Interviewer: The target is a Knr4/Smi1-like domain-containing protein from Thermoactinomycetaceae: MNDFSFLKKYVLPSEHVEAPPGQKHVFYPLNKREVEEAEQRLNRTFPKELREFYFQIGYGFLCNNQVSFTTRIMDLHSIADLILGEDFWEDYDLVDEIAERPHRFPFFELGNDSLIFLDLSQETSAGIHPVDYAGIIIADSIEEFVRKLDARENYYLFIEI

The starting design is a 63-residue minibinder: MSERERRRVRFTRLSPSEAEELRELLRRNGLEAEVYLQGVQARLTPEQVERAENLVEEFKRSR

In silico complex, binder last:
């Protein structure tokens, strides 16, 4: 179920390693301590599938056609800043809403100030939550979401209601 | 009339030295930015985003 192995070929050894030109996705690995430190800062655990993504892959950027704006699984520092309304995110207009609605868990940034959330109020299977963009369920899991993005960048813009 | 809302943008796929060079290029052109991960991030108005995109495209093409 939580099989992200198709993305492992895009994982670089560290943030200091230059990505090959034209690489479709770029990810950086995380260790267990980094994930646990972010959870301690947030005083909550990451949703199961997101936590597993961090352990199997890490964080980073999807789709190699992005020149200026990037679509990404947020790094731990930035996602914690966002949820707490701190630093780079301190004046973001949705900070209060995110704090008031913990069942909507942000995890993916679109680069145009938009976010994609997990909807923790629903389960599509045990510990697996649907992916919500602008109030529309666009995938039944993070795995499905990233597979769809891998197949078609920006697929979420073309979802029929 | 209302002020244009700033948007968060990222310009990635840069080495650490390229990110610092881009940050300085943007600053010289009046666009505040910071190095973050393998790139640069900024809070810019829509007009500033267009300017930044043009500068970034030139920067990447000249490499």

Where do they meet?

Designer: The binder's first strand runs past target F61, S68, F69, T70 and N112, with binder R8 reaching target F88, W89, Y92 and the acids D91 and D113. Binder Q41 and R43, on the third strand, also lie against F88, while binder residues 36 to 38 meet target Y28, Y59 and D75. All structures and binding outcomes here are computational estimates, not measurements.

Interviewer: Each step builds on the best design so far, the parent sequence. Does E5K+Q41R disrupt association with the target?

Designer: No, it is predicted to promote association. In a binder loop, E5 sits near another negative charge, target D93, and lysine turns that into a salt bridge. Binder R41 lies against target F88, as the glutamine does. The charge reversal plausibly helps, but neither substitution can be credited alone. Both carry forward.

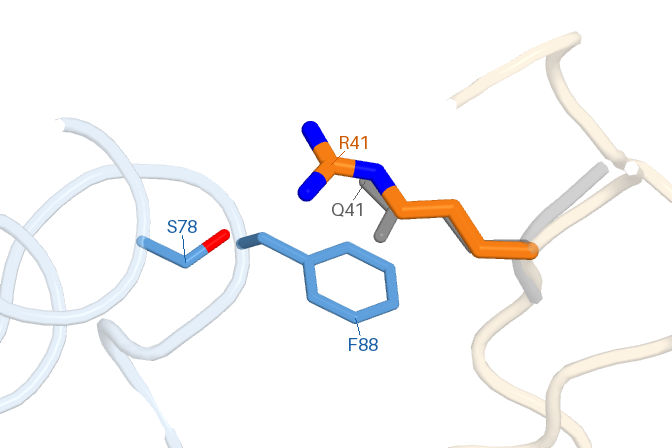
Q41R beside target S78 and F88, with the old side chain gray, the new one orange and target residues blue. These views use one predicted model apiece and draw its polar contacts as dashes; the text follows the consensus of the predictions, so the two can differ.

Interviewer: Would R10M be preferred over the parent sequence?

Designer: Yes, it is predicted to bind far better. On the first strand, R10 forms a salt bridge with target E109 but presses against the positively charged target R72. Methionine gives up both and settles against target F61. A flexible, nonpolar side chain seems to suit this spot, gaining an aromatic neighbor and removing repulsion. M10 stays.

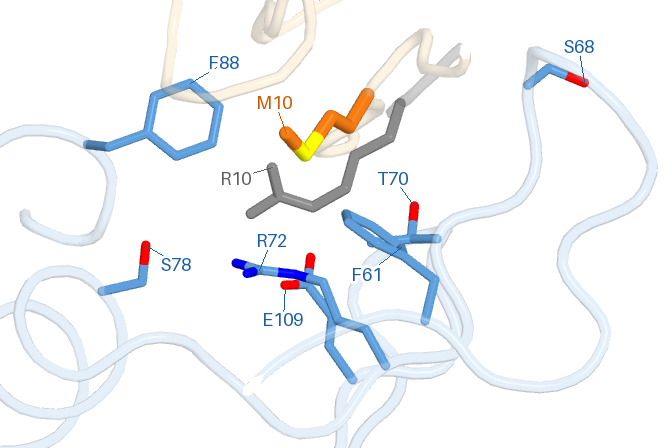
R10M among target residues including F61, R72 and E109.

Interviewer: Does the binder bind better with M10R+R41Q?

Designer: No, predicted binding is far worse. Binder position 10 leaves target F61 and again faces R72 and E109, while Q41 keeps contact with target F88. This fits the idea that the salt bridge cannot pay for the neighboring like charge, though reverting position 41 may also cost something.

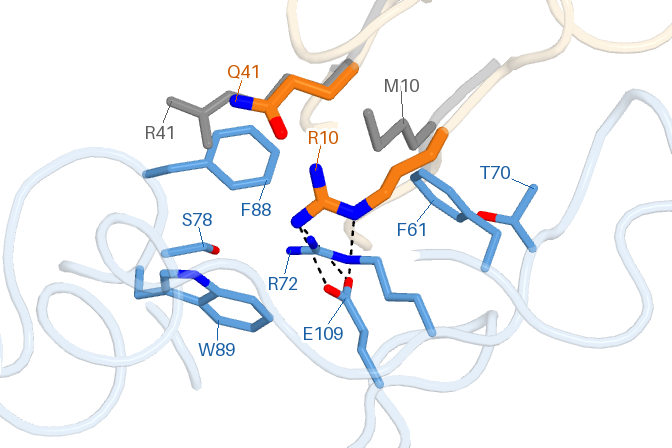
M10R+R41Q with target F61, R72, F88 and E109.

Interviewer: Should R43H go into the affinity-maturation round?

Designer: No, it is expected to undermine binding. Binder R43 rests against target F88 and forms a salt bridge with target D91. Histidine only grazes them, probably because it is shorter and mostly uncharged.

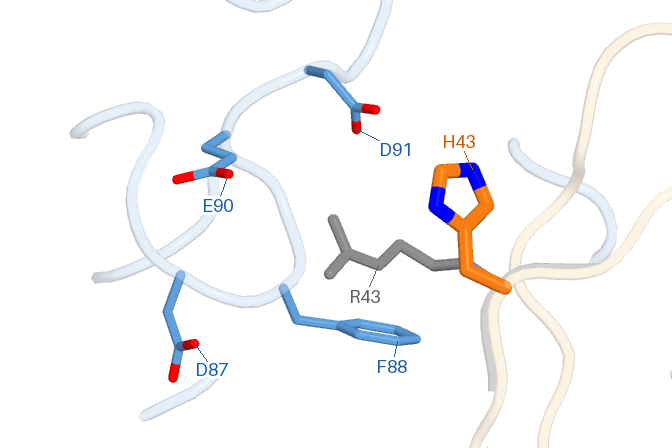
R43H beside target D87, F88, E90 and D91.

Interviewer: Does T12A+V49I disrupt association?

Designer: No, modelled association improves. On the first strand, alanine loses threonine's hydrogen bond to target N64 but fits against target F61 and T70. The adjacent binder R13 gains contact with F61 and exchanges a hydrogen bond to the target backbone at N64 for one at C63. On the second helix, I49 brushes target N112, where valine has no lasting contact. A smaller residue 12 may let its neighbor settle, though that effect isn't isolated. Both substitutions join the parent sequence.

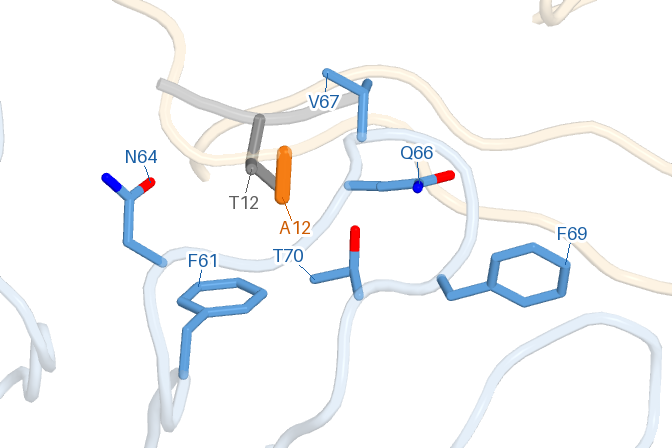
T12A with target F61, N64 and T70.

Interviewer: Would the R7L variant be preferred for engaging the target?

Designer: No, the parent sequence is predicted to bind far better. On the first strand, R7 lies along target N112 and D113. Leucine instead meets target T70 and G111, and the binder sits differently. A long, positive side chain may be better matched to that polar, acidic loop.

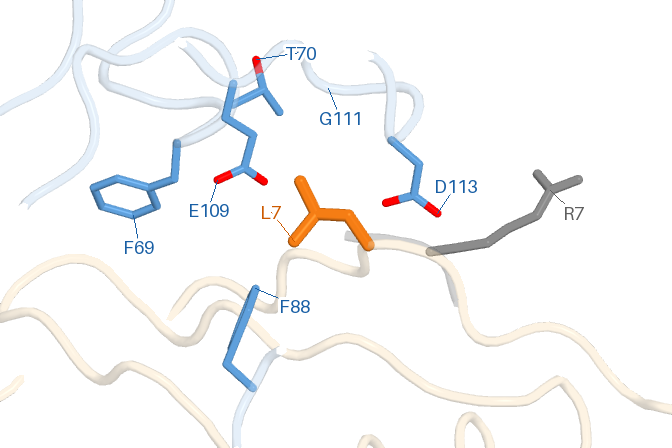
R7L near target T70, G111 and D113, with the old binder laid onto the new pose.

Interviewer: Is binding better with R8A+A42L?

Designer: No, it is computed to be worse. Binder A8 still touches target F88, W89 and Y92, but cannot make arginine's salt bridges to target D91 and D113 or its hydrogen bond to the F88 backbone. On the third strand, position 42 only skims F88 with either side chain. The lost charge pairing is the likelier cause, although leucine may contribute.

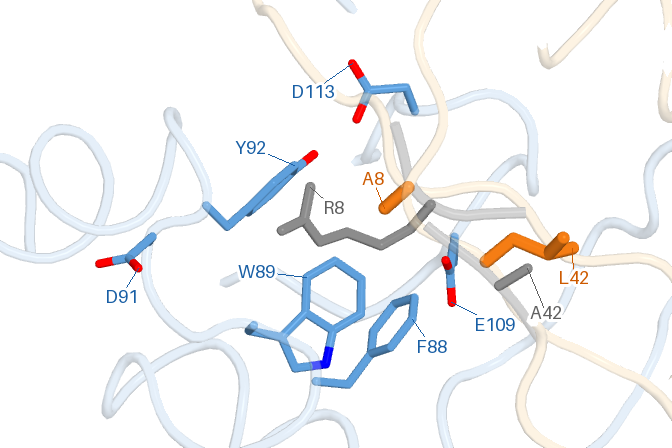
R8A+A42L with target F88, W89, D91, Y92 and D113.

Interviewer: Does F11V belong in affinity maturation?

Designer: No, it appears to weaken predicted binding. On the first strand, F11 lies against target S68, whereas valine meets target F69. Further away, binder K5 loses its salt bridge and R8 its backbone hydrogen bond with target N112. The smaller, branched side chain may shift the strand, and new contacts elsewhere don't compensate.

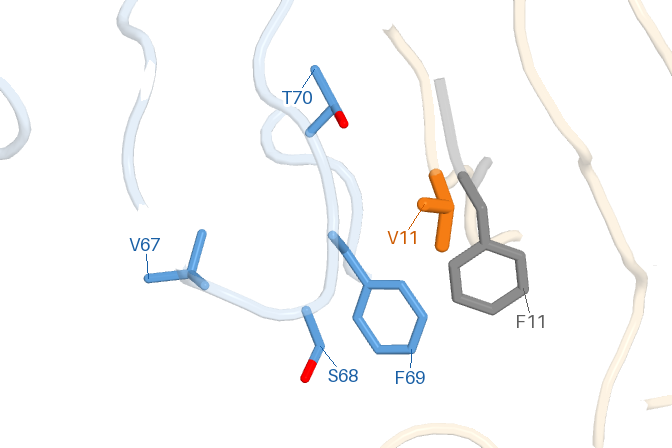
F11V beside target V67, S68, F69 and T70.

Interviewer: Does R41I disrupt association?

Designer: Yes, predicted association suffers badly. Binder R41 lies against target F88, but with isoleucine the binder has no reliable placement, so there are no new contacts to interpret. Hydrophobicity alone apparently doesn't satisfy this aromatic neighbor.

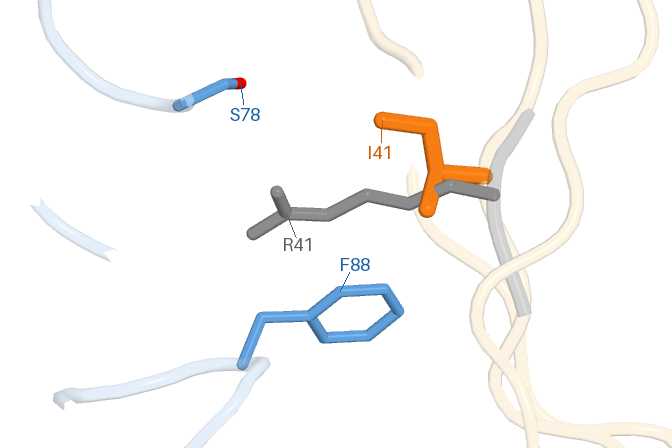
R41I with target S78 and F88.

Interviewer: Would R41K+I49Q be preferred over the parent sequence?

Designer: No, the parent sequence is expected to bind far better. Lysine keeps the charge at position 41 but lacks arginine's flat guanidinium group, which can stack on rings like target F88. Glutamine makes binder position 49, at the fringe of target N112, polar. The modelled complex is too uncertain to show which matters.

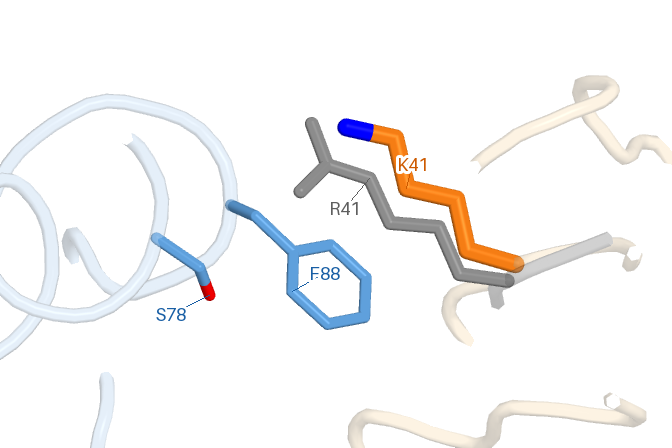
R41K with target S78 and F88.

Interviewer: Does the binder do better with S15N+R41M?

Designer: No, predicted binding is far worse. In the parent sequence, loop residue S15 touches target E18 and R41 touches target F88, while the variant has no dependable arrangement. Given R41I, I suspect the missing arginine, but S15N isn't cleared.

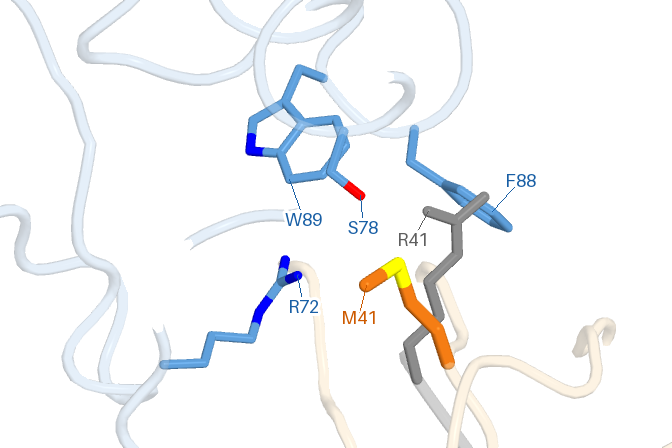
R41M among target R72, S78, F88 and W89.

Interviewer: Should Q38L+K60M go into the maturation round?

Designer: No, it is expected to undermine binding severely. Binder loop residue Q38 rests against target Y28 and hydrogen-bonds to target Y59. Leucine, whose side chain cannot hydrogen-bond, meets the acidic target E15 instead. On the second helix, K60M loses only a faint contact with target V67, so the lost amide looks more important.

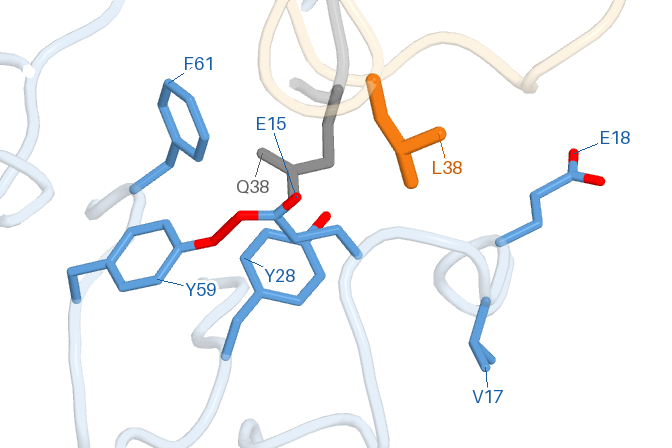
Q38L near target E15, Y28 and Y59.

Interviewer: Does R13V+R41I disrupt association?

Designer: Yes, severely in the prediction, which cannot place the binder with confidence. From its loop, binder R13 hydrogen-bonds to the target backbone at Q23, K24 and C63, which valine's side chain cannot do. But R41I is very damaging alone, so this step says little about position 13.

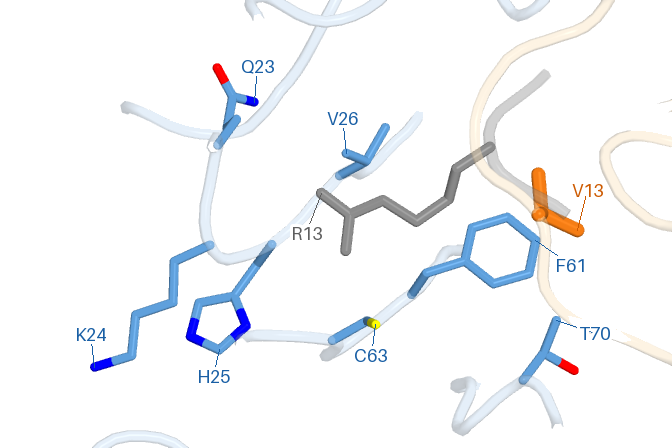
R13V with target Q23, K24, F61 and C63.

Interviewer: Would E34V+E53H be the preferred variant?

Designer: No, the parent sequence has better predicted binding. On the second helix, E53 hydrogen-bonds to target S68, while histidine lies against target F69 without that bond. On the second strand, E34V removes a glancing contact with target F88. The lost hydrogen bond may explain the decline, though the substitutions aren't separated.

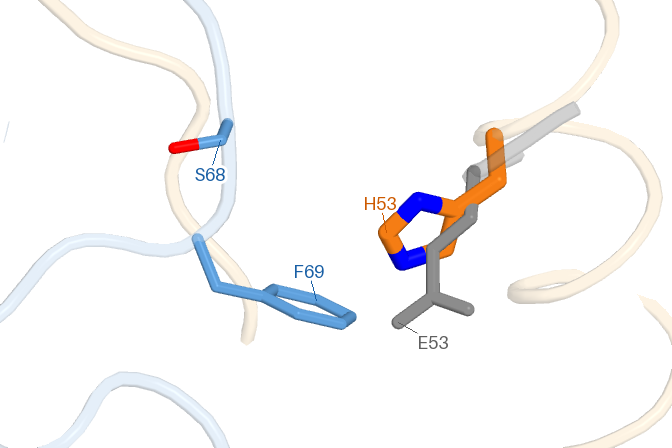
E53H beside target S68 and F69.

Interviewer: Does Q38V+R43G give better binding?

Designer: No, computed binding is far worse, with no trustworthy docking arrangement. Valine lacks the amide that binder Q38 offers target Y59, and glycine removes the side chain that reaches target F88 and D91. Glycine may also loosen the third strand.

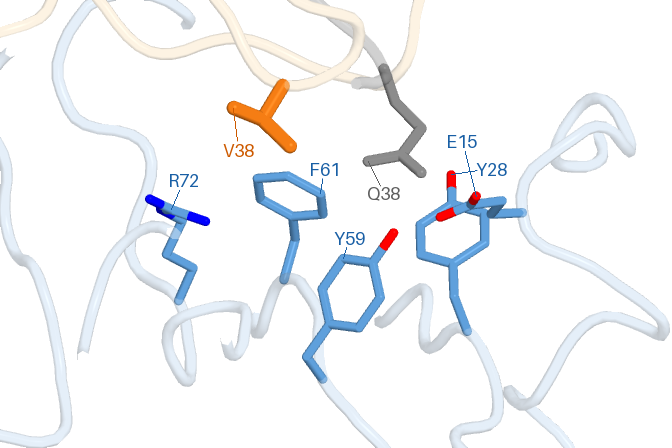
Q38V near target Y28 and Y59, with the variant laid onto the earlier design's pose.

Interviewer: Should A12F+R13V enter affinity maturation?

Designer: No, it is predicted to reduce binding. Binder F12 reaches target V26, F61 and N64, where alanine meets F61 and T70. Binder V13 makes no lasting contact, losing arginine's hydrogen bonds to the target backbone. The added ring may fail to repay that loss, or may itself be too bulky.

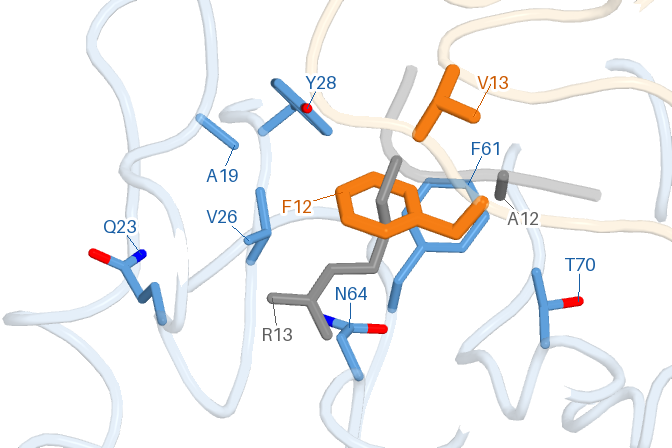
A12F+R13V with target Q23, V26, F61, N64 and T70.

Interviewer: Does R7L+R43K disrupt association?

Designer: Yes, modelled association falls sharply, and the binder's position is unresolved. The substitutions replace the arginine beside target N112 and D113 and the one pairing with target D91. R7L is already very harmful alone, so whether lysine can serve at position 43 remains open.

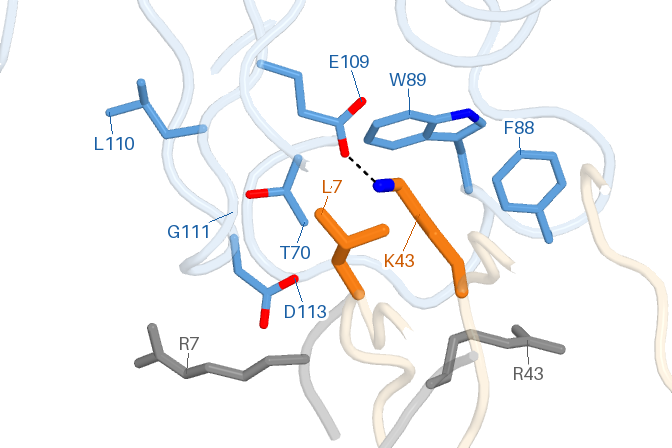
R7L+R43K with target T70, F88, G111 and D113.

Interviewer: Would A42G be preferred for engaging the target?

Designer: No, the parent sequence is predicted to bind far better, and the variant finds no convincing placement. Binder A42 hardly reaches target F88, so contacts don't explain this. Glycine's flexibility may destabilize the strand that presents R41 and R43.

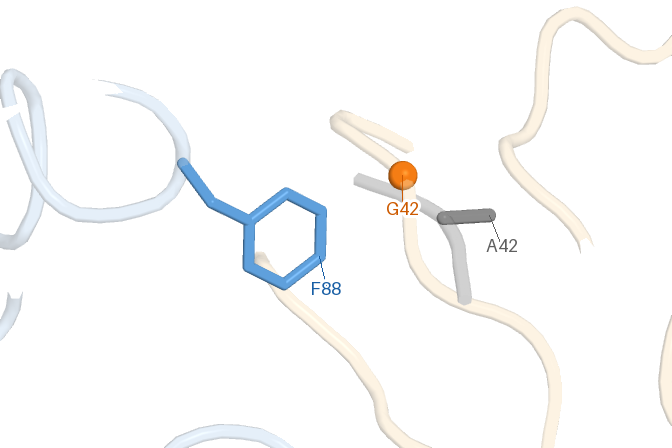
A42G near target F88, with the variant laid onto the earlier design's pose.

Interviewer: Which design comes out best overall?

Designer: The one carrying E5K+R10M+T12A+Q41R+V49I, which has a confidently modelled interface and far better predicted binding than the start: MSERKRRRVMFARLSPSEAEELRELLRRNGLEAEVYLQGVRARLTPEQIERAENLVEEFKRSR

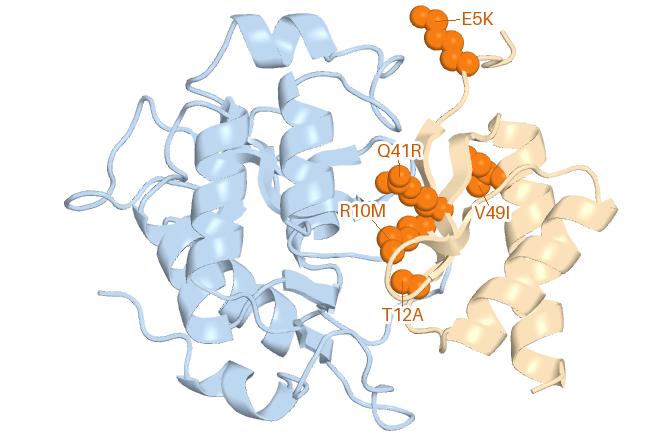
The whole final complex, with the target pale blue, the binder pale orange and side chains that differ from the start as orange spheres.

Interviewer: What does this target want from a binder?

Designer: The predictions favor positive side chains facing the target's acidic and aromatic loops. Binder K5 pairs with target D93, R7 lies along N112 and D113, R8 bridges D91 and D113, and R41 and R43 rest against F88, with R43 also reaching D91. Near target F61 and R72, they favor an uncharged methionine at binder position 10, the clearest single gain. Alanine at 12 is favored together with isoleucine at 49, and phenylalanine over valine at 11.

They also favor keeping the binder's hydrogen-bonding side chains, although that evidence comes from paired substitutions: R13 to the target backbone, Q38 to target Y59 and E53 to target S68. They argue against placing a positive charge beside target R72, swapping binder R7 or R41 for branched hydrophobic residues, shortening R43 to histidine, or putting glycine in the third strand, even where the side chain scarcely meets the target.